# Nanobody design against a Sphingomonadaceae gene transfer agent family protein

The site on this gene transfer agent family protein from Sphingomonadaceae posed a mixed chemical problem. Its helices placed hydrophobic side chains beside a glutamate, an asparagine and a histidine, so a binder had to cover nonpolar surface while accommodating charged and polar groups.

Target sequence: MHTNPHQSRSAVLENVFVHDGYFRLALRIGELITLQEKTGVGPYVLANRIVHGEWRVTDITETVRLALIGGGMGEQQAYDLVTRAITPGNLMTYAGLAGEALFAAIMGVDDEQPEAIDGEGDEDPFPQTPVD

Starting nanobody (VHH) sequence: QVQLQESGGGLVQAGGSLRLSCAASGRTSSTYIMGWFRQAPGKEREFVAAVLLKYGVTYYADSVKGRFTISRDNAKNTVFLQMNSLKPEDTAVYYCAGGTRFGLRDLIENADYWGKGTQVTVSS

Predicted starting complex, target first:
Amino acid sequence: MHTNPHQSRSAVLENVFVHDGYFRLALRIGELITLQEKTGVGPYVLANRIVHGEWRVTDITETVRLALIGGGMGEQQAYDLVTRAITPGNLMTYAGLAGEALFAAIMGVDDEQPEAIDGEGDEDPFPQTPVD
Amino acid sequence: QVQLQESGGGLVQAGGSLRLSCAASGRTSSTYIMGWFRQAPGKEREFVAAVLLKYGVTYYADSVKGRFTISRDNAKNTVFLQMNSLKPEDTAVYYCAGGTRFGLRDLIENADYWGKGTQVTVSS
Repeated sequence: MHTNPHQSRSAVLENVFVHDGYFRLALRIGELITLQEKTGVGPYVLANRIVHGEWRVTDITETVRLALIGGGMGEQQAYDLVTRAITPGNLMTYAGLAGEALFAAIMGVDDEQPEAIDGEGDEDPFPQTPVD
Repeated sequence: QVQLQESGGGLVQAGGSLRLSCAASGRTSSTYIMGWFRQAPGKEREFVAAVLLKYGVTYYADSVKGRFTISRDNAKNTVFLQMNSLKPEDTAVYYCAGGTRFGLRDLIENADYWGKGTQVTVSS
């Protein structure tokens, strides 16, 4: 999977709830390079550590912090928000968010639909927030 | 609620192939991950394969890597497990499962939906 112009939002998570507000999360190449330096591994290895529950605390905090910065937040603001938001007791919630930010950057937010022509519409969870 | 229905199980000789399907129906939710587990008699249920539905990224237990392939058709809310080079040790009831939270560990520990299972029997 790769990002291209017809998948214009493929690397960005919009309207993401973090602690007490909604923010844009994105890991641009610069943030990904910084994340490699901070975690010691490439982004795909990092994403898979998170998927398998083998993450370190800094894998989570640095991914979310850098994603906030890549989404447009200032560095001090991102640090302050992550410090308030990610605390003992809620790491699993933010591990999930970190994983999503990484996979969005690596794979793109791509809602590739096979030929869904039966009229019931797609149940792809990415573009929709169905009731219940 | 979401209901999961497996199909495609059966009896096959060693070295053969089967393809399992898992169709999801009912109120669809933001399902992040679907996968397959199996349980042989007298053994604990074990993870087989999973796919992150939005991204198509797949994960496999070591015992099935290279022989099994998980795939999805999001338009039909269906996940497939292609099982090749089957061995008698693959004999088990295979269960489809889905998770509404991110990550494979969460699926393994706290899947939100389970199918009823389909029997796969591999004879010598």

All structures and binding outcomes here were computed, and none was measured. Residues are numbered sequentially along each chain, without an antibody numbering scheme.

The starting nanobody reached the site with all three binding loops, CDR1, CDR2 and CDR3. Each step made one or more substitutions in the best design so far. Residues belong to the binder unless identified as the target's.

Step 1. R105->T shortened a CDR3 arginine that lay against target G53 and shared a backbone hydrogen bond with target V51. The variant was expected to bind about as tightly as the starting design, which was retained. In a shifted pose, threonine bonded to the backbone of target H52 instead, apparently an even trade.

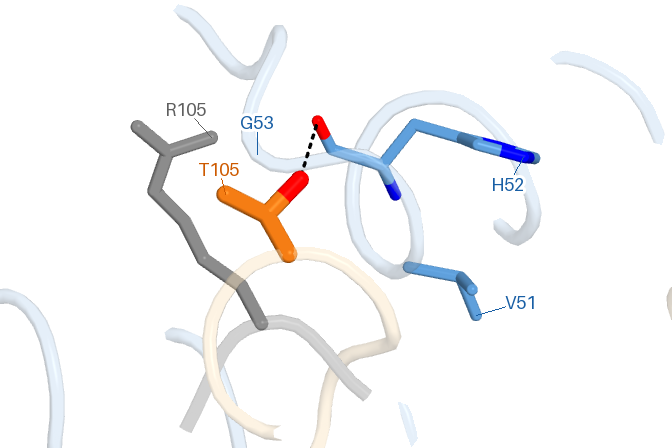
R105->T beside target V51, H52 and G53, with the old side chain gray, the new one orange and target residues blue. Dashes in these pictures mark polar contacts in a single prediction; the discussion ignores those that don't recur across predictions.

Step 2. Y32->K, L53->W and R105->T were made together. Y32 in CDR1 had hydrogen-bonded to target E100, L53 in CDR2 had no consistent partner, and R105 had met target V51 and G53. This binder outperformed the starting design in the prediction, and all three substitutions were carried forward. K32 formed a salt bridge with target E100, T105 bonded to the backbone of target V51 and H52, and W53 found no lasting contact. Charge pairing was a plausible source of the gain, though this step did not isolate it.

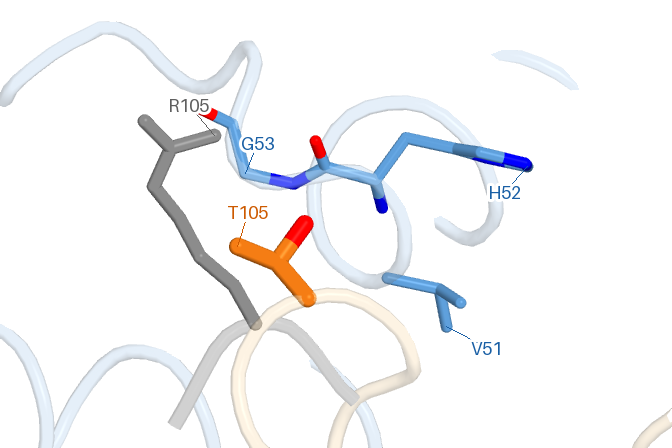
R105->T with target V51, H52 and G53.

Step 3. L52->D and V57->W in CDR2 accompanied F102->T in CDR3. All three original residues had touched target F103, with V57 also reaching target M107 and F102 covering target G96, G99 and E100. According to the prediction, the variant bound far worse than the best design so far. It could not be placed reliably on the target. Lost hydrophobic contact, a buried charge or crowding by tryptophan could each have contributed.

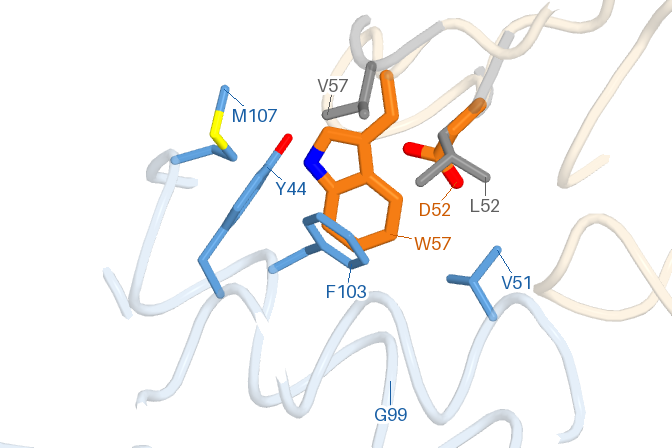
V57->W and L52->D laid onto the earlier design's pose, near target Y44, V51, F103 and M107.

Step 4. K32->H replaced the CDR1 lysine that formed the salt bridge with target E100. The computed result was a regression from the best design so far. Histidine hydrogen-bonded to target E100 and touched target F126, but, being mostly uncharged at neutral pH, it probably complemented the glutamate less well.

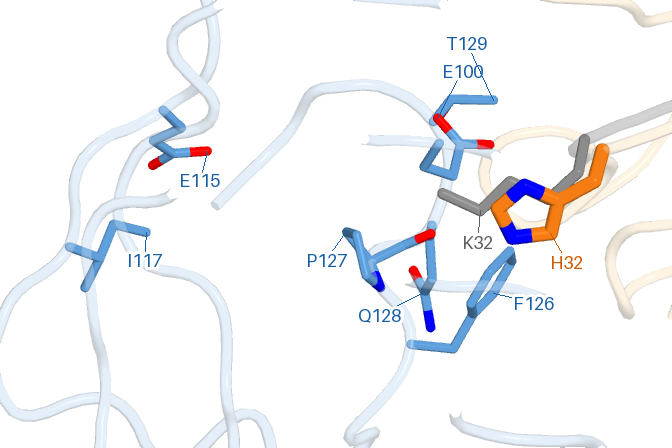
K32->H with nearby target residues, including E100 and F126.

Step 5. L104->F enlarged a CDR3 leucine that both rested on target V51 and bonded to it backbone to backbone. The expectation for this variant was much weaker binding than for the best design so far. Phenylalanine kept the hydrogen bond but lost the packing, and neighboring T105 lost its own backbone bond to target V51. The ring seemed to fit poorly enough to displace the loop.

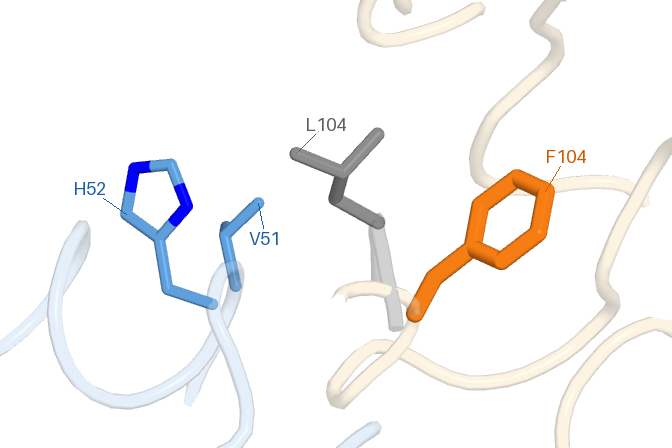
L104->F beside target V51 and H52.

Step 6. L52->G, F102->D and T105->S altered CDR2 and CDR3. L52 had leaned on target F103, F102 had covered the target helix from G96 to F103, and T105 had bonded to the backbone of target V51 and H52. The modelled binder underperformed the best design so far by a wide margin. No dependable pose emerged. Removing two hydrophobic side chains and putting an acid near target E100 were likely liabilities, although their effects could not be separated.

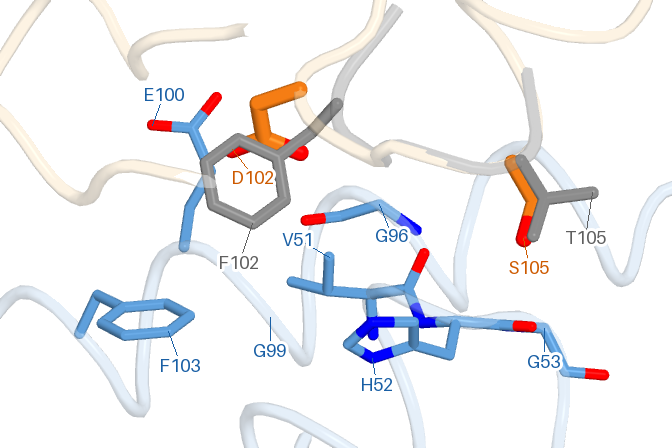
F102->D and T105->S laid onto the earlier design's pose, near target V51, H52, E100 and F103.

Step 7. K54->R exchanged a CDR2 lysine that by then only grazed target V109. The prediction had this variant binding better than the best design so far, and the substitution was kept. Arginine settled against target V109 as the pose shifted. Because the charge was unchanged, its longer reach and broader end group probably mattered.

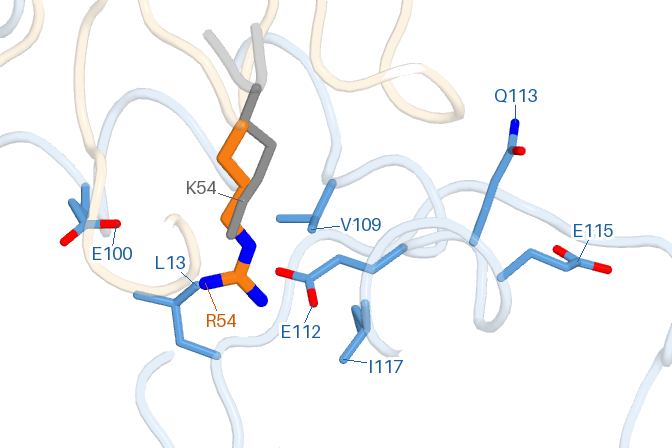
K54->R among target residues including L13, E100, V109 and E112.

Step 8. L107->F changed a CDR3 leucine with no persistent target contact. The computed outcome was an improvement on the best design so far, and F107 was carried forward. Phenylalanine had no regular partner either, but the pose moved: L52 gained packing against target V51, and L104 against target V51 and H52. Meanwhile Y55 lost a bond to the backbone of target E100, and Y59 lost contact with target V51. The benefit appeared indirect, perhaps arising from how CDR3 was supported.

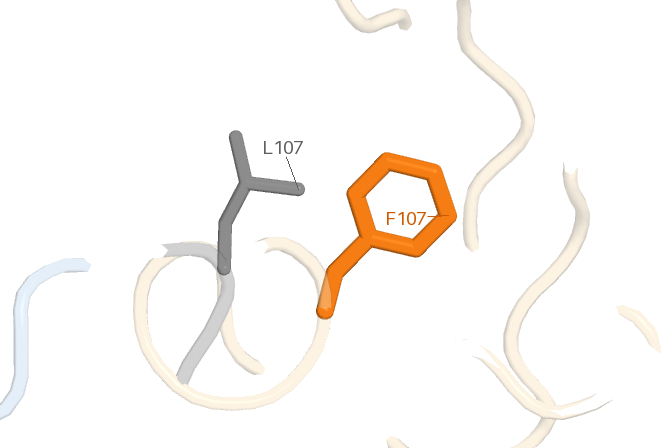
L107->F, with no target residue near enough to draw.

Step 9. S29->H replaced a CDR1 serine that brushed target P125. The variant was expected to hold the target about as tightly as the best design so far, and was not adopted. Histidine made no sustained contact, suggesting that this peripheral position contributed little.

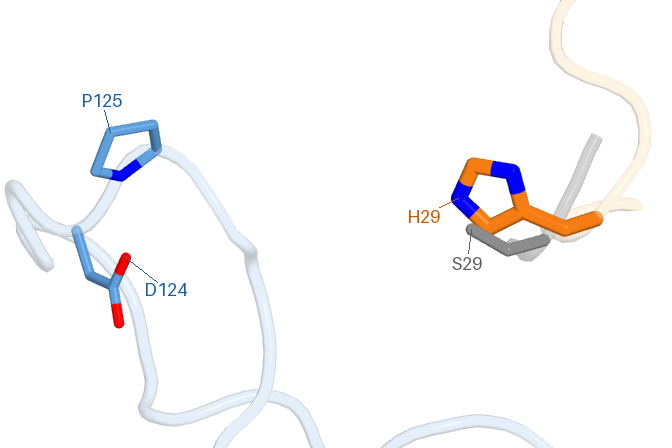
S29->H near target D124 and P125.

Step 10. F102->P removed the CDR3 ring that lay across target V51, G96, G99, E100 and F103. In the model, the binder bearing proline fell far short of the best design so far. Its placement on the target was uncertain. Glycines leave a helix face open to a flat ring, and proline probably could not cover that surface. It may also have distorted the loop.

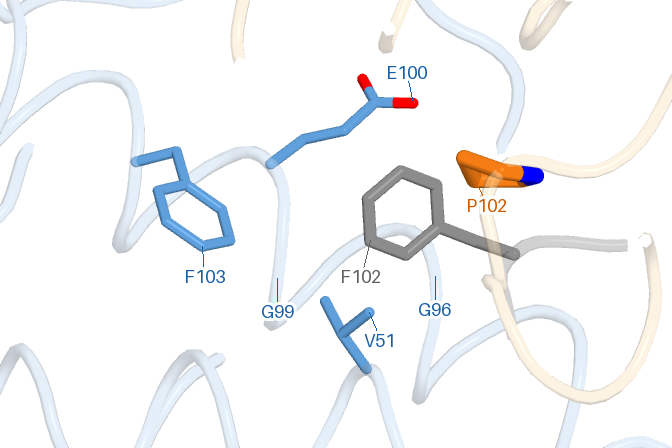
F102->P with target V51, G96, G99, E100 and F103.

Step 11. V57->L lengthened a CDR2 valine seated against target F103 and M107. According to the prediction, binding was far worse than for the best design so far. Leucine touched target F103 but no longer M107, while L52 lost its packing against target V51 and F103, and Y55 lost its hydrogen bond to target E100. One extra carbon seemed enough to unseat much of CDR2.

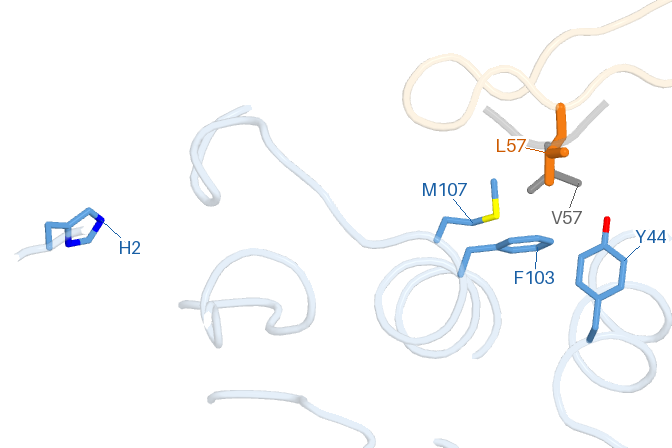
V57->L near target H2, Y44, F103 and M107.

Step 12. L104->I moved the branch point of the CDR3 leucine that contacted target V51 and H52. The computed result was essentially no change from the best design so far, so leucine stayed. Isoleucine preserved both contacts and the backbone bond, and T105 gained packing against target H52. The position evidently accepted an aliphatic side chain of equal size more readily than the ring in step 5.

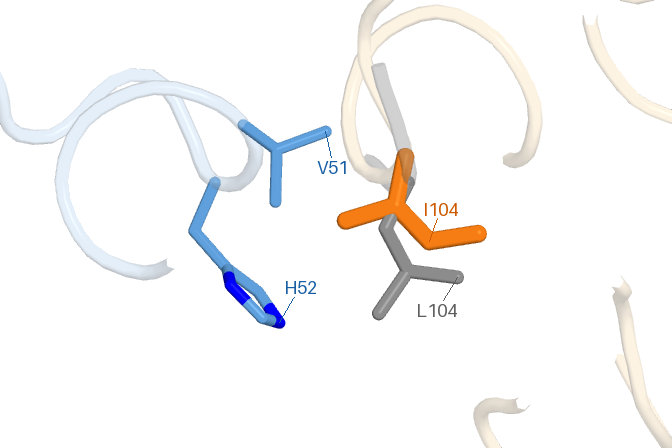
L104->I beside target V51 and H52.

Step 13. K32->T put a short, neutral residue in place of the CDR1 lysine paired with target E100. This variant was expected to bind much more weakly than the best design so far. Threonine scarcely reached the glutamate, and target V51 lost contact with binder L52 while gaining it with binder Y59. Together with step 4, this suggested that both length and positive charge counted here.

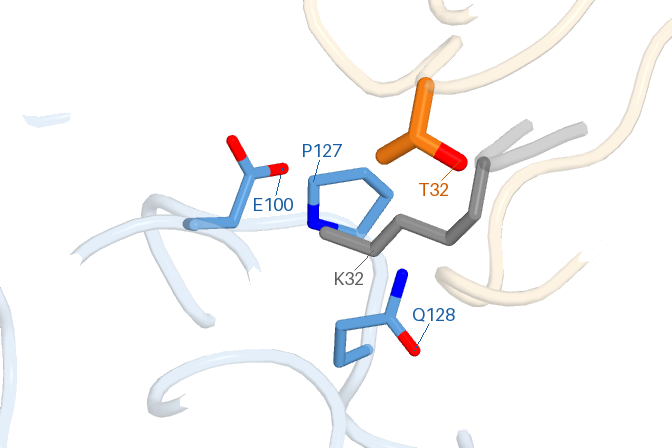
K32->T near target E100, P127 and Q128.

Step 14. L52->S replaced the CDR2 leucine that spanned target V51 and F103. The binder bearing serine heavily underperformed the best design so far in the prediction. It adopted a different pose, with S52 against target E100. A small polar side chain presumably could not hold CDR2 over the hydrophobic patch.

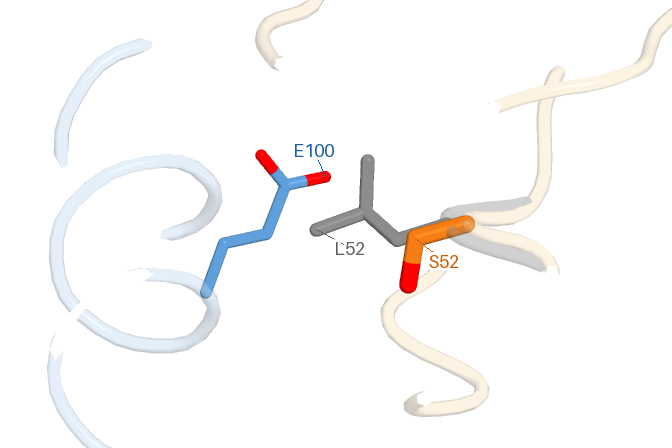
L52->S near target E100, with the old binder laid onto the new pose.

Step 15. G26->S added a side chain at a CDR1 position without a stable target contact. By the prediction, the variant bound much like the best design so far, which remained in place. Serine also found no partner, consistent with a position outside the interface.

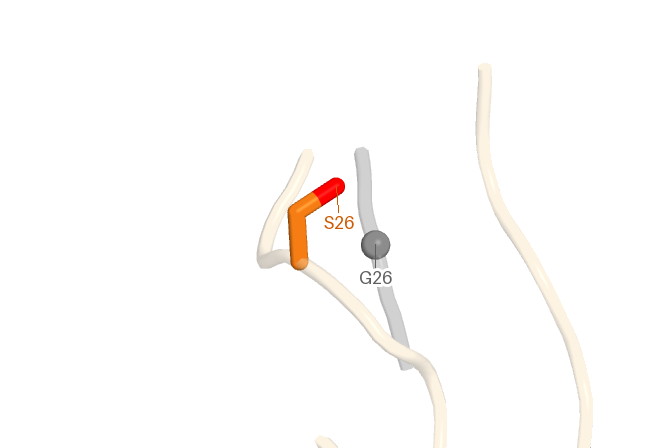
G26->S, with no target residue close enough to show.

Step 16. W53->L and Y55->F in CDR2 were combined with F102->P in CDR3. W53 had lacked a regular partner, Y55 had hydrogen-bonded to target E100 while touching target F103, A104, M107 and V109, and F102 had spanned target V51 and the helix around G99. The modelled outcome was a large regression from the best design so far. L53 remained unengaged, F55 lost the hydrogen bond and its reach to target M107 and V109, and P102 retained only target G96 and E100. Proline alone had been very damaging in step 10, so any cost of the other substitutions remained unresolved.

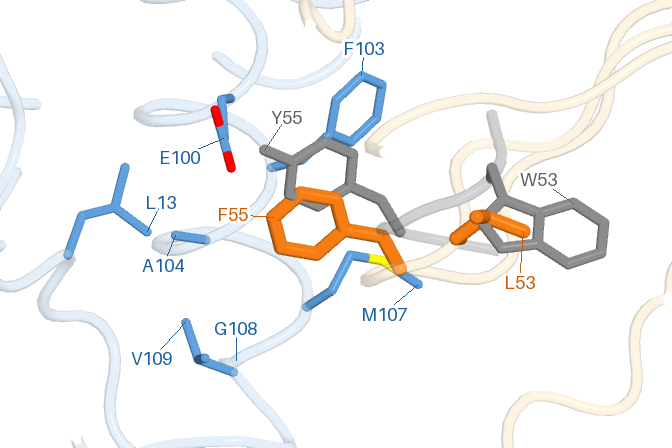
Y55->F and W53->L near target E100, F103, A104, M107 and V109.

Step 17. T28->G removed a CDR1 side chain that had no lasting contact with the target. Binding was expected to be about as tight as for the best design so far, and threonine was retained. Glycine made a backbone hydrogen bond with target E123, but that added contact brought no evident benefit.

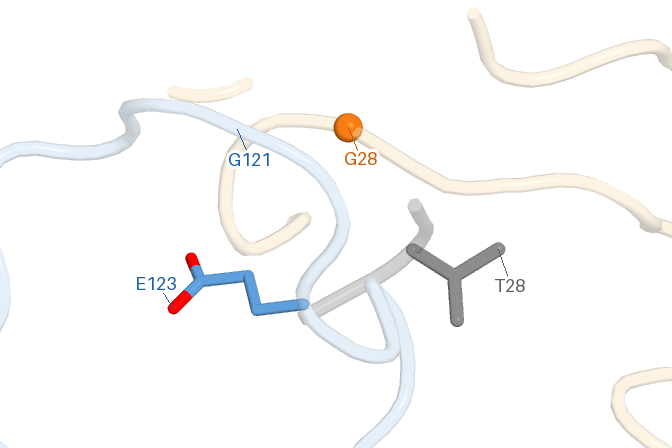
T28->G near target G121 and E123, with the old binder laid onto the new pose.

Step 18. Y59->S truncated the CDR2 tyrosine that hydrogen-bonded to target N48 and rested against target H52. The binder bearing serine underperformed the best design so far in the model. Serine only skimmed target H52 and made no bond to target N48, probably because its hydroxyl could not reach as far.

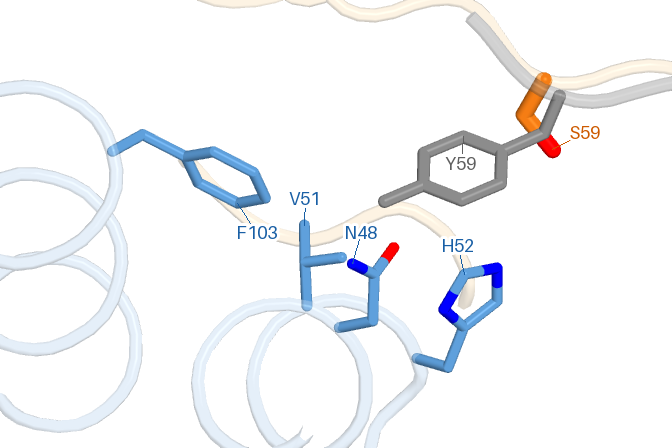
Y59->S with target N48, V51, H52 and F103.

The best design overall came from step 8 and carried Y32->K, L53->W, K54->R, R105->T and L107->F. It was predicted to bind far better than the starting nanobody, with a confidently modelled interface.

Final sequence: QVQLQESGGGLVQAGGSLRLSCAASGRTSSTKIMGWFRQAPGKEREFVAAVLWRYGVTYYADSVKGRFTISRDNAKNTVFLQMNSLKPEDTAVYYCAGGTRFGLTDFIENADYWGKGTQVTVSS

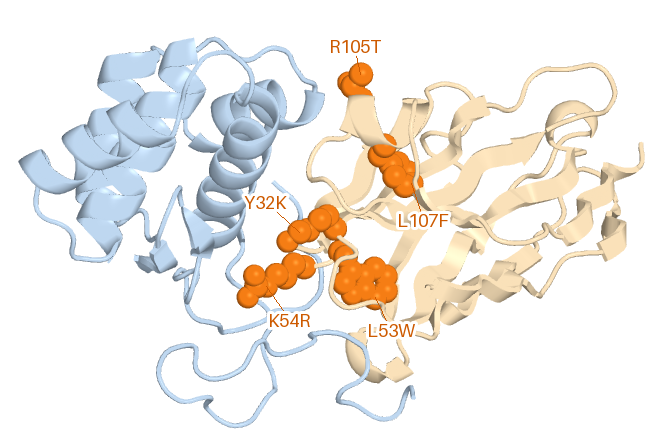
The final complex, with the target pale blue, the binder pale orange and side chains that differ from the start as orange spheres.

The predictions favored a closely fitted hydrophobic center over target V51, F103 and M107. On the binder, this meant leucine at 52, compact valine at 57, phenylalanine at 102 across the target's helical glycines, and leucine or isoleucine at 104. Around that center they favored lysine at 32 to pair with target E100, and tyrosine at 59 to reach target N48 and H52. Arginine at 54 helped, as did phenylalanine at 107, apparently indirectly. Y55 made broad contacts and T105 bonded to the target backbone, although neither was shown to be required, and the contribution of W53 was never isolated.

The predictions disfavored shorter, uncharged residues at binder position 32, serine at 52 or 59, proline at 102, and extra bulk at 57 or 104. The substitutions tried at 26, 28 and 29 made little difference.